# Designing a minibinder against tRNA(adenine(34)) deaminase

Target, tRNA(adenine(34)) deaminase: MNTNHTRFMNEAIKEAKIGLNEGGIPIGSVIVYKDQIIGRGHNQRVQNGNPLLHGEMDALQNAGRLDSSIYRESTIYSTLSPCIMCSGTIVHYKIPILVVGENETVKDTTMCEDFLIDNKIEIINMDVDECKSMMSTFIHNNKELWFEDISI

Starting binder: QEAERYERALVLALLYSKSPEERERYRQRLLAHARSLTSPADRDRFLRVLAEGAAEYEERRREEGEDDSEAARRRRRALAASLEEVRRVLRQ

Every structure and every change in binding described here comes from a computational model that judges predicted interfaces, and none has been measured.

## Helices 1 and 3, facing the target's strand and N-terminus

What happens when the binder takes L12E in helix 1 together with E63T in helix 3? The result is a large predicted loss, so the starting binder remains the reference, the best design so far against which each trial is compared. In the reference, L12 rests against E122 on a target strand, while E63 only grazes the target's M1 and N2. The variant cannot be placed on the target with confidence, which leaves no new contacts to inspect. A glutamate at position 12 would bring negative charge up to E122, so repulsion is a reasonable guess, although this trial cannot separate the two mutations.

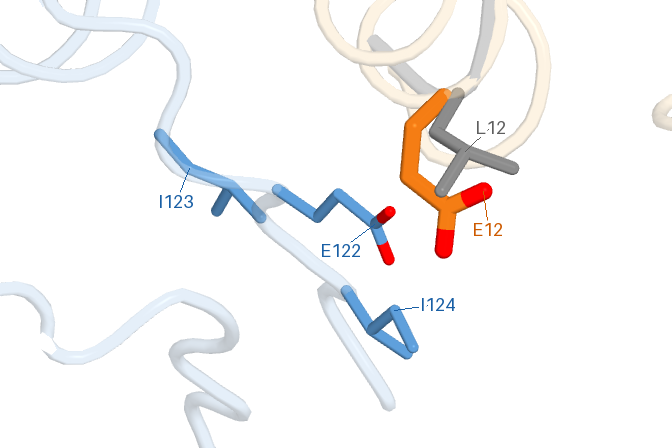
L12E laid onto the reference's pose near target E122, I123 and I124, with the old side chain gray, the new one orange and target residues blue. Here and below, any dashes link polar atoms that lie close in one sampled model; some don't hold up in repeat predictions, and the text doesn't count them.

How does the binder fare with L12T at the same helix 1 position? This mutation brings a large predicted gain, and the variant becomes the reference. Leucine only packs against the target's E122, whereas threonine packs against it and also forms a hydrogen bond to it. Threonine is small and uncharged, with a methyl group for close contact and a hydroxyl that can donate to a carboxylate, so it probably suits an acidic neighbor better than a purely nonpolar side chain does. The gain comes even though binder L10 loses its contact with target I117.

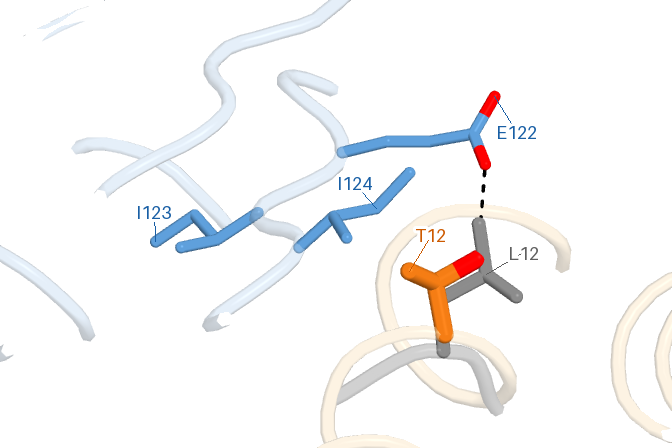
L12T beside target E122, I123 and I124.

What do E56N and E59L, both in binder helix 3, do together? They are predicted to impair binding severely and are not kept. Position 56 has no lasting contact with the target as either glutamate or asparagine. E59 brushes the target's N2, and leucine gives up even that, while binder L10 regains its contact with I117. These small shifts do not explain so large a loss. Removing two surface charges might unsettle the helix, but neither mutation can be singled out.

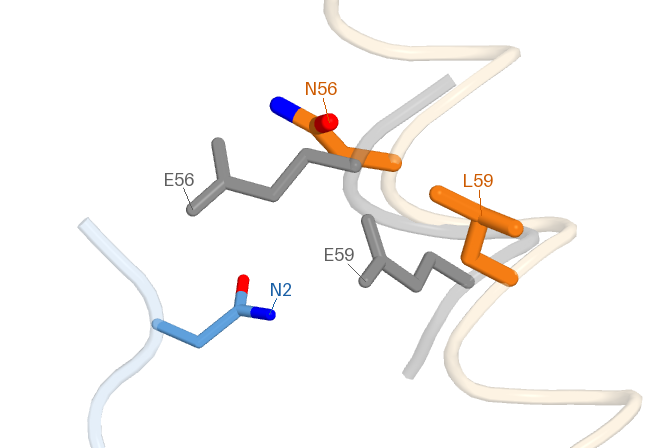
E56N and E59L, shown with target N2.

What follows from A9L and A13F, one turn apart on helix 1? A large loss is predicted, and the reference stands. The binder's A9 nestles against target I117 and K120, and A13 also lies on I117. With leucine and phenylalanine in their places, the model finds no reliable arrangement of the complex. Alanine lets a helix approach a surface very closely, so larger side chains may hold helix 1 away from the target, however well their nonpolar character matches isoleucine. Either mutation, or both, could be responsible.

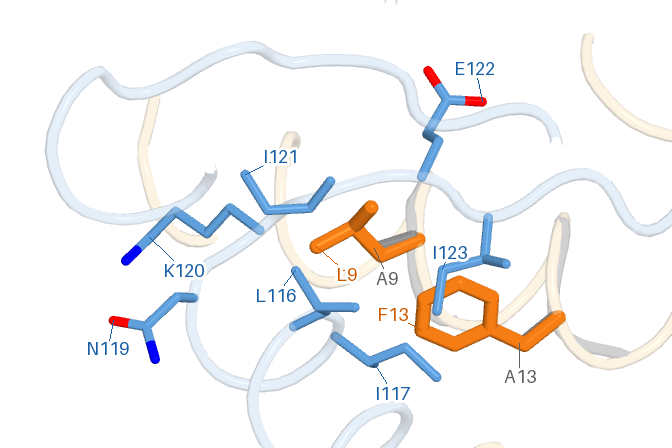
A9L and A13F laid onto the reference's pose, with target L116, I117, N119, K120, I121, E122 and I123.

What does E56G do on its own in helix 3? It gives a clear predicted loss, milder than that of E56N with E59L, and is dropped. Neither the glutamate nor the glycine keeps in touch with the target, so contacts offer no explanation. Glycine and asparagine both lack glutamate's charge and favor a helix less, which suggests that E56 may help by supporting the binder's own structure.

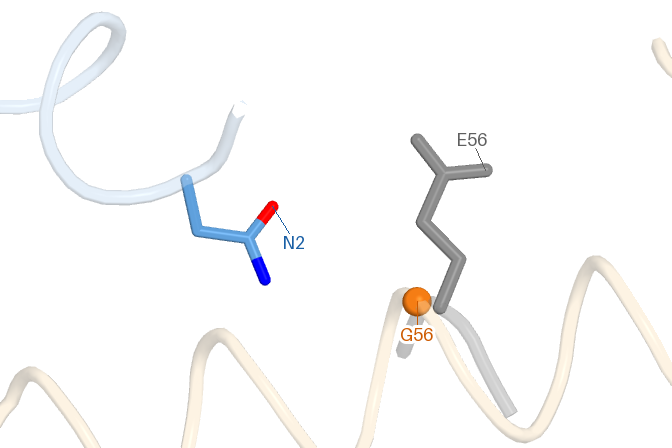
E56G, shown with target N2.

## Helix 2 and the helices on either side

How does R29M in helix 2 combine with E56Y in helix 3? The pair is predicted to impair binding heavily and is set aside. In the reference, the binder's R29 forms salt bridges with D114 and D118, one turn apart on a target helix, while E56 makes no regular contact. The variant has no dependable binding position. Methionine keeps much of arginine's length but cannot pair with those aspartates, which makes it a likely cause. However, position 56 has already proved sensitive, so the tyrosine may contribute.

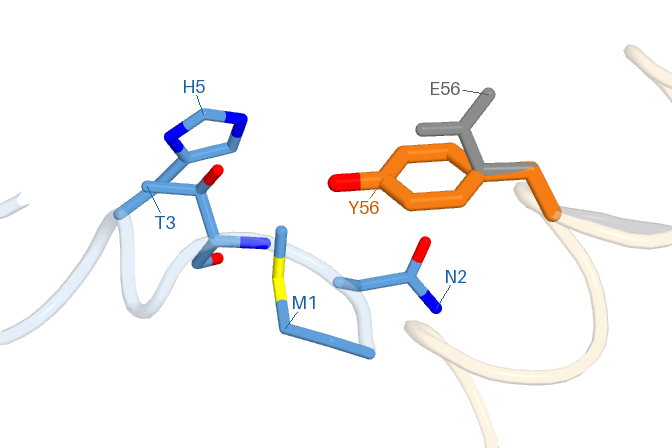
E56Y laid onto the reference's pose, with target M1, N2, T3 and H5.

What about R29N, with the rest of the binder unchanged? Here too the predicted loss is large, and arginine stays. Where R29 bridges to the target's D114 and D118, the asparagine variant yields no trustworthy placement at all. Asparagine can form hydrogen bonds, but it is short and neutral. This single mutation shows that the position matters in its own right, probably because the aspartates call for a positive charge that can reach them.

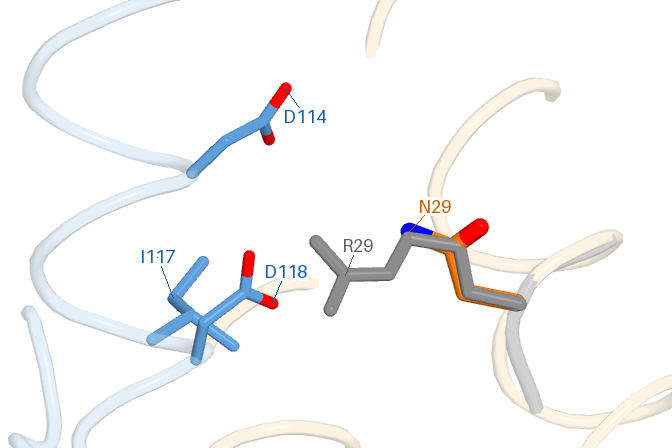
R29N laid onto the reference's pose near target D114, I117 and D118.

What is the effect of E22N, earlier in helix 2? Predicted binding is essentially unchanged, and the reference keeps its glutamate. The binder's E22 forms a hydrogen bond to target N103 but also sits near the like charge of E113. Asparagine has neither interaction and only skims T110. One reading is that relief from repulsion roughly cancels the loss of the hydrogen bond.

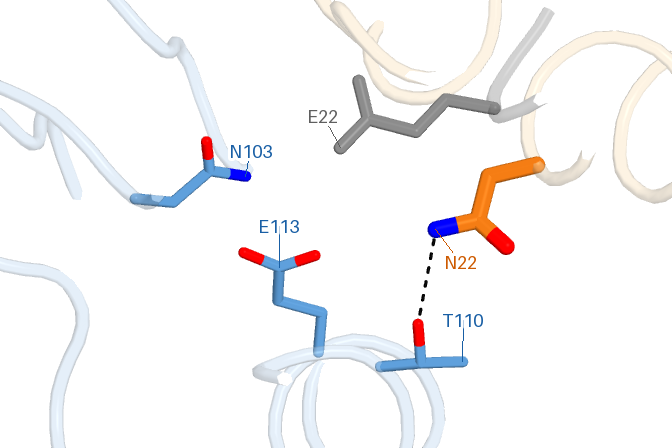
E22N with target N103, T110 and E113.

How does the design respond to E63R, a charge reversal in helix 3? The prediction hardly moves, and the mutation is not adopted. The binder's glutamate lightly touches target N2, and the arginine makes an equally faint contact with T3. At this fringe of the interface, neither charge seems to find a partner that matters.

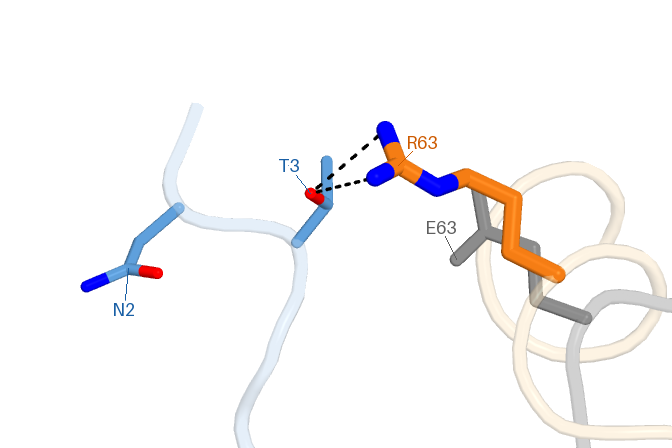
E63R near target N2 and T3.

What happens with A9F alone in helix 1? It is predicted to impair binding sharply, so alanine is retained. The snug contact of binder A9 with target I117 and K120 gives way to a complex that cannot be modelled with confidence. This time position 9 is isolated, and the result agrees with the earlier trial that included A9L. Both put a larger side chain here, so the likeliest inference is a lack of room between helix 1 and the target.

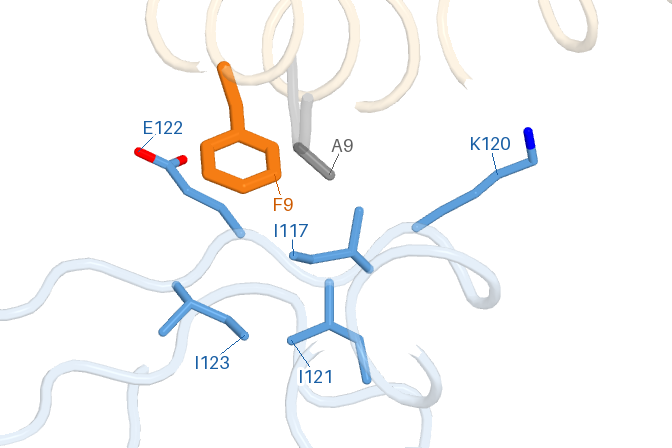
A9F with target I117, K120, I121, E122 and I123.

What does Q28G do, right beside R29 in helix 2? It makes no appreciable difference to predicted binding and is left out. Binder position 28 has no sustained target contact before or after, and the return of the contact between binder L10 and target I117 brings no evident benefit. Compare E56G: the same replacement residue, also away from the target, has a different outcome, so a contact map alone cannot say where glycine is tolerated.

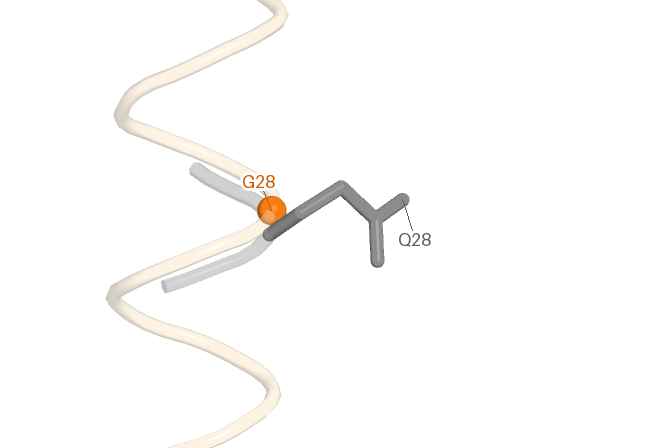
Q28G, with no target residue close enough to be drawn.

## The connecting loop and the target's acidic helix

What comes of pairing K18V, in the loop between helices 1 and 2, with E22N? The combination gives a clear predicted gain and becomes the reference, carrying both mutations forward with L12T. The binder's K18 packs against target N125 and D127 and forms a hydrogen bond to the backbone of N125, whereas valine keeps only the packing. At position 22, asparagine gives up the hydrogen bond to N103, removes the negative charge near E113 and just brushes N103, T110 and E113.

Nearby, the binder's R25 gains a salt bridge to E113 and Y26 gains a hydrogen bond to it. Removing the competing acid may help these residues engage E113, and the compact valine may help the loop settle. Since E22N alone is neutral, the gain appears to need K18V, but whether valine would work alone is untested.

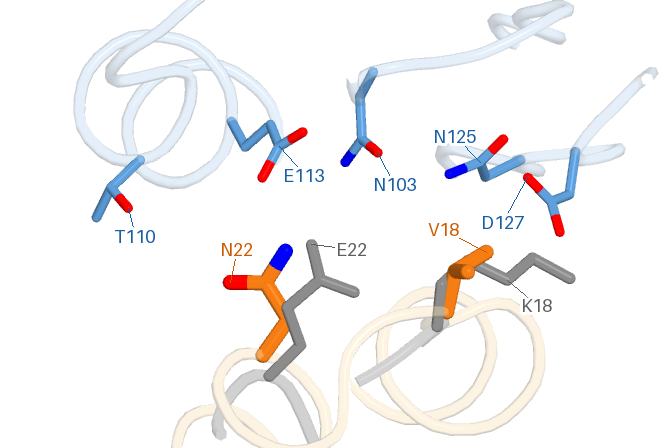
K18V and E22N with target N103, T110, E113, N125 and D127.

How does R29Q fare in helix 2 of this reference? A large predicted loss rules out carrying it forward. The salt bridges from binder R29 to target D114 and D118 shrink to a glancing contact between glutamine and D114. Distant contacts go too: binder R8 no longer packs on E122, and the hydrogen bonds from E59 to N2 and from R60 to H5 disappear. Methionine, asparagine and glutamine differ in length and polarity but all lack positive charge, suggesting that this charge helps hold the whole binder in position.

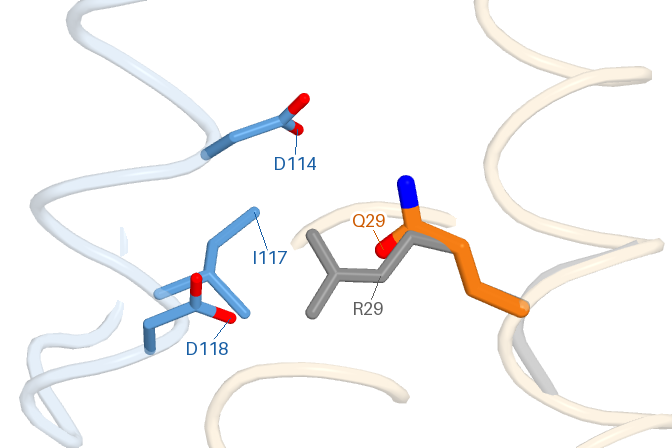
R29Q with target D114, I117 and D118.

## Helix 4 and the helix 3 edge

What does L79V change in binder helix 4? Predicted binding stays about level, and the reference is kept. Neither leucine nor valine has a persistent contact with the target. Elsewhere, binder E64 gains a hydrogen bond to the backbone of H5, while V18 loses its packing on N125, R25 its salt bridge to E113 and E59 its hydrogen bond to N2. These contacts can evidently come and go with little net effect, which cautions against crediting the previous gain to the R25–E113 pair alone.

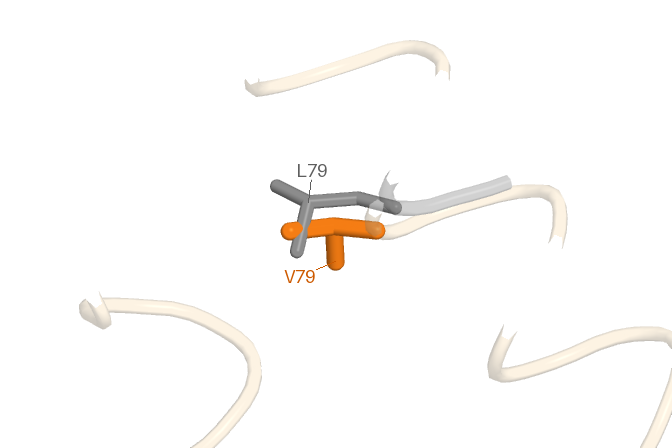
L79V, with no target residue near enough to appear.

And what of R74A, also in helix 4? The model predicts much the same binding, so the mutation is not taken up. This binder position makes no stable contact with the target as arginine or as alanine. The contrast with R29 suggests that an arginine's value depends on the partners it reaches, more than on its contribution to the binder's overall charge.

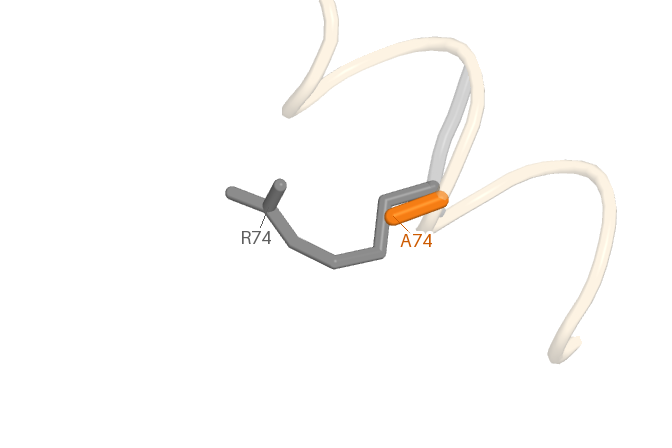
R74A, with no target residue in drawing range.

What happens when neighbors in helix 3 take E63Q and E64R? Together they are neutral for predicted binding, and the reference stays. The binder's E63, which now forms a hydrogen bond to target N2, loses contact on becoming glutamine. E64 only grazes H5 and T6, whereas arginine packs against M126 and forms a hydrogen bond to its backbone. The salt bridge from R25 to E113 and the hydrogen bond from E59 to N2 also lapse. The new contacts may simply offset those given up.

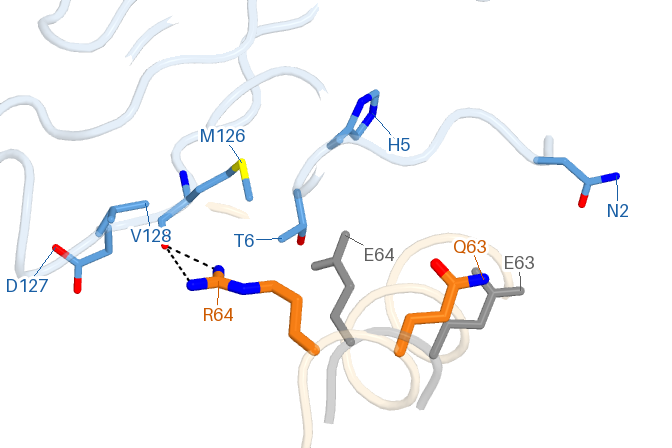
E63Q and E64R with target N2, H5, T6, M126, D127 and V128.

What is the effect of R60Y, a turn earlier in helix 3? There is no meaningful predicted change, and arginine remains. The binder's R60 packs against target H5 and forms hydrogen bonds to H5 and the backbone of T3. Tyrosine loses those bonds, and E59 loses its bond to N2, but the ring packs against both H5 and M126. This edge seems to accept aromatic packing in exchange for polar contacts.

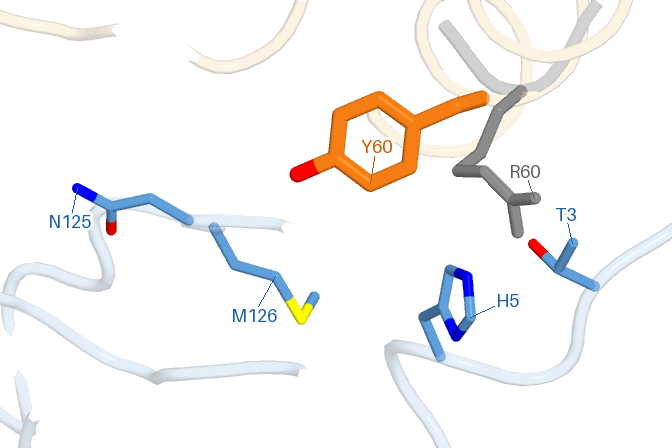
R60Y with target T3, H5, N125 and M126.

## The whole complex

The best design overall carries L12T, K18V and E22N. It has a confidently modelled interface and a large predicted gain over the starting binder.

Final binder: QEAERYERALVTALLYSVSPENRERYRQRLLAHARSLTSPADRDRFLRVLAEGAAEYEERRREEGEDDSEAARRRRRALAASLEEVRRVLRQ

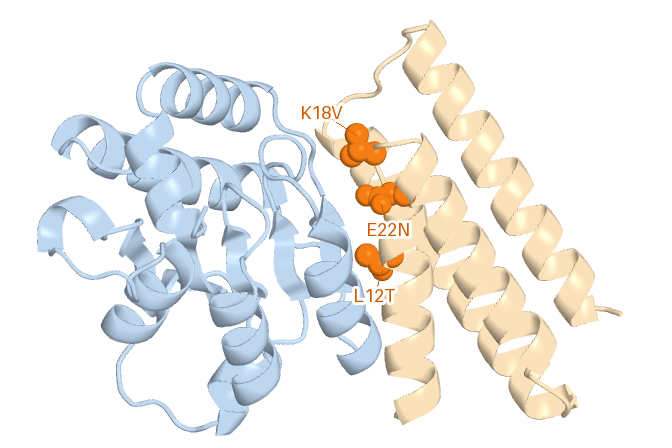
The final complex, with the target pale blue, the binder pale orange and the side chains that differ from the start shown as orange spheres.

## What this target wants from a binder

The predictions favor a helix lying close against the target's I117 and K120. Keep binder position 9 small, as alanine. A13 also sits on I117, though it is only tested alongside a mutation at position 9. At position 12 they favor threonine, which both packs against E122 and forms a hydrogen bond to it. Binder E2, R5, Y6, R8 and Y16 complete this face, from I117 to I124, but their roles are untested.

Opposite the target's acidic helix, the predictions favor arginine at binder position 29, paired with D114 and D118. R25 and Y26 add contacts around E113, and neutral asparagine at 22 is favored in combination with a compact valine at 18, against N125 and D127. The helix 3 edge is more permissive, tolerating the changes at positions 60, 63 and 64 without a predicted gain.

The changes to avoid, on these predictions, are added bulk at position 9, a neutral side chain at 29 and probably an acid at 12. E56 is also best left in place, since every variant that replaces it brings a predicted loss even though it has no lasting contact with the target.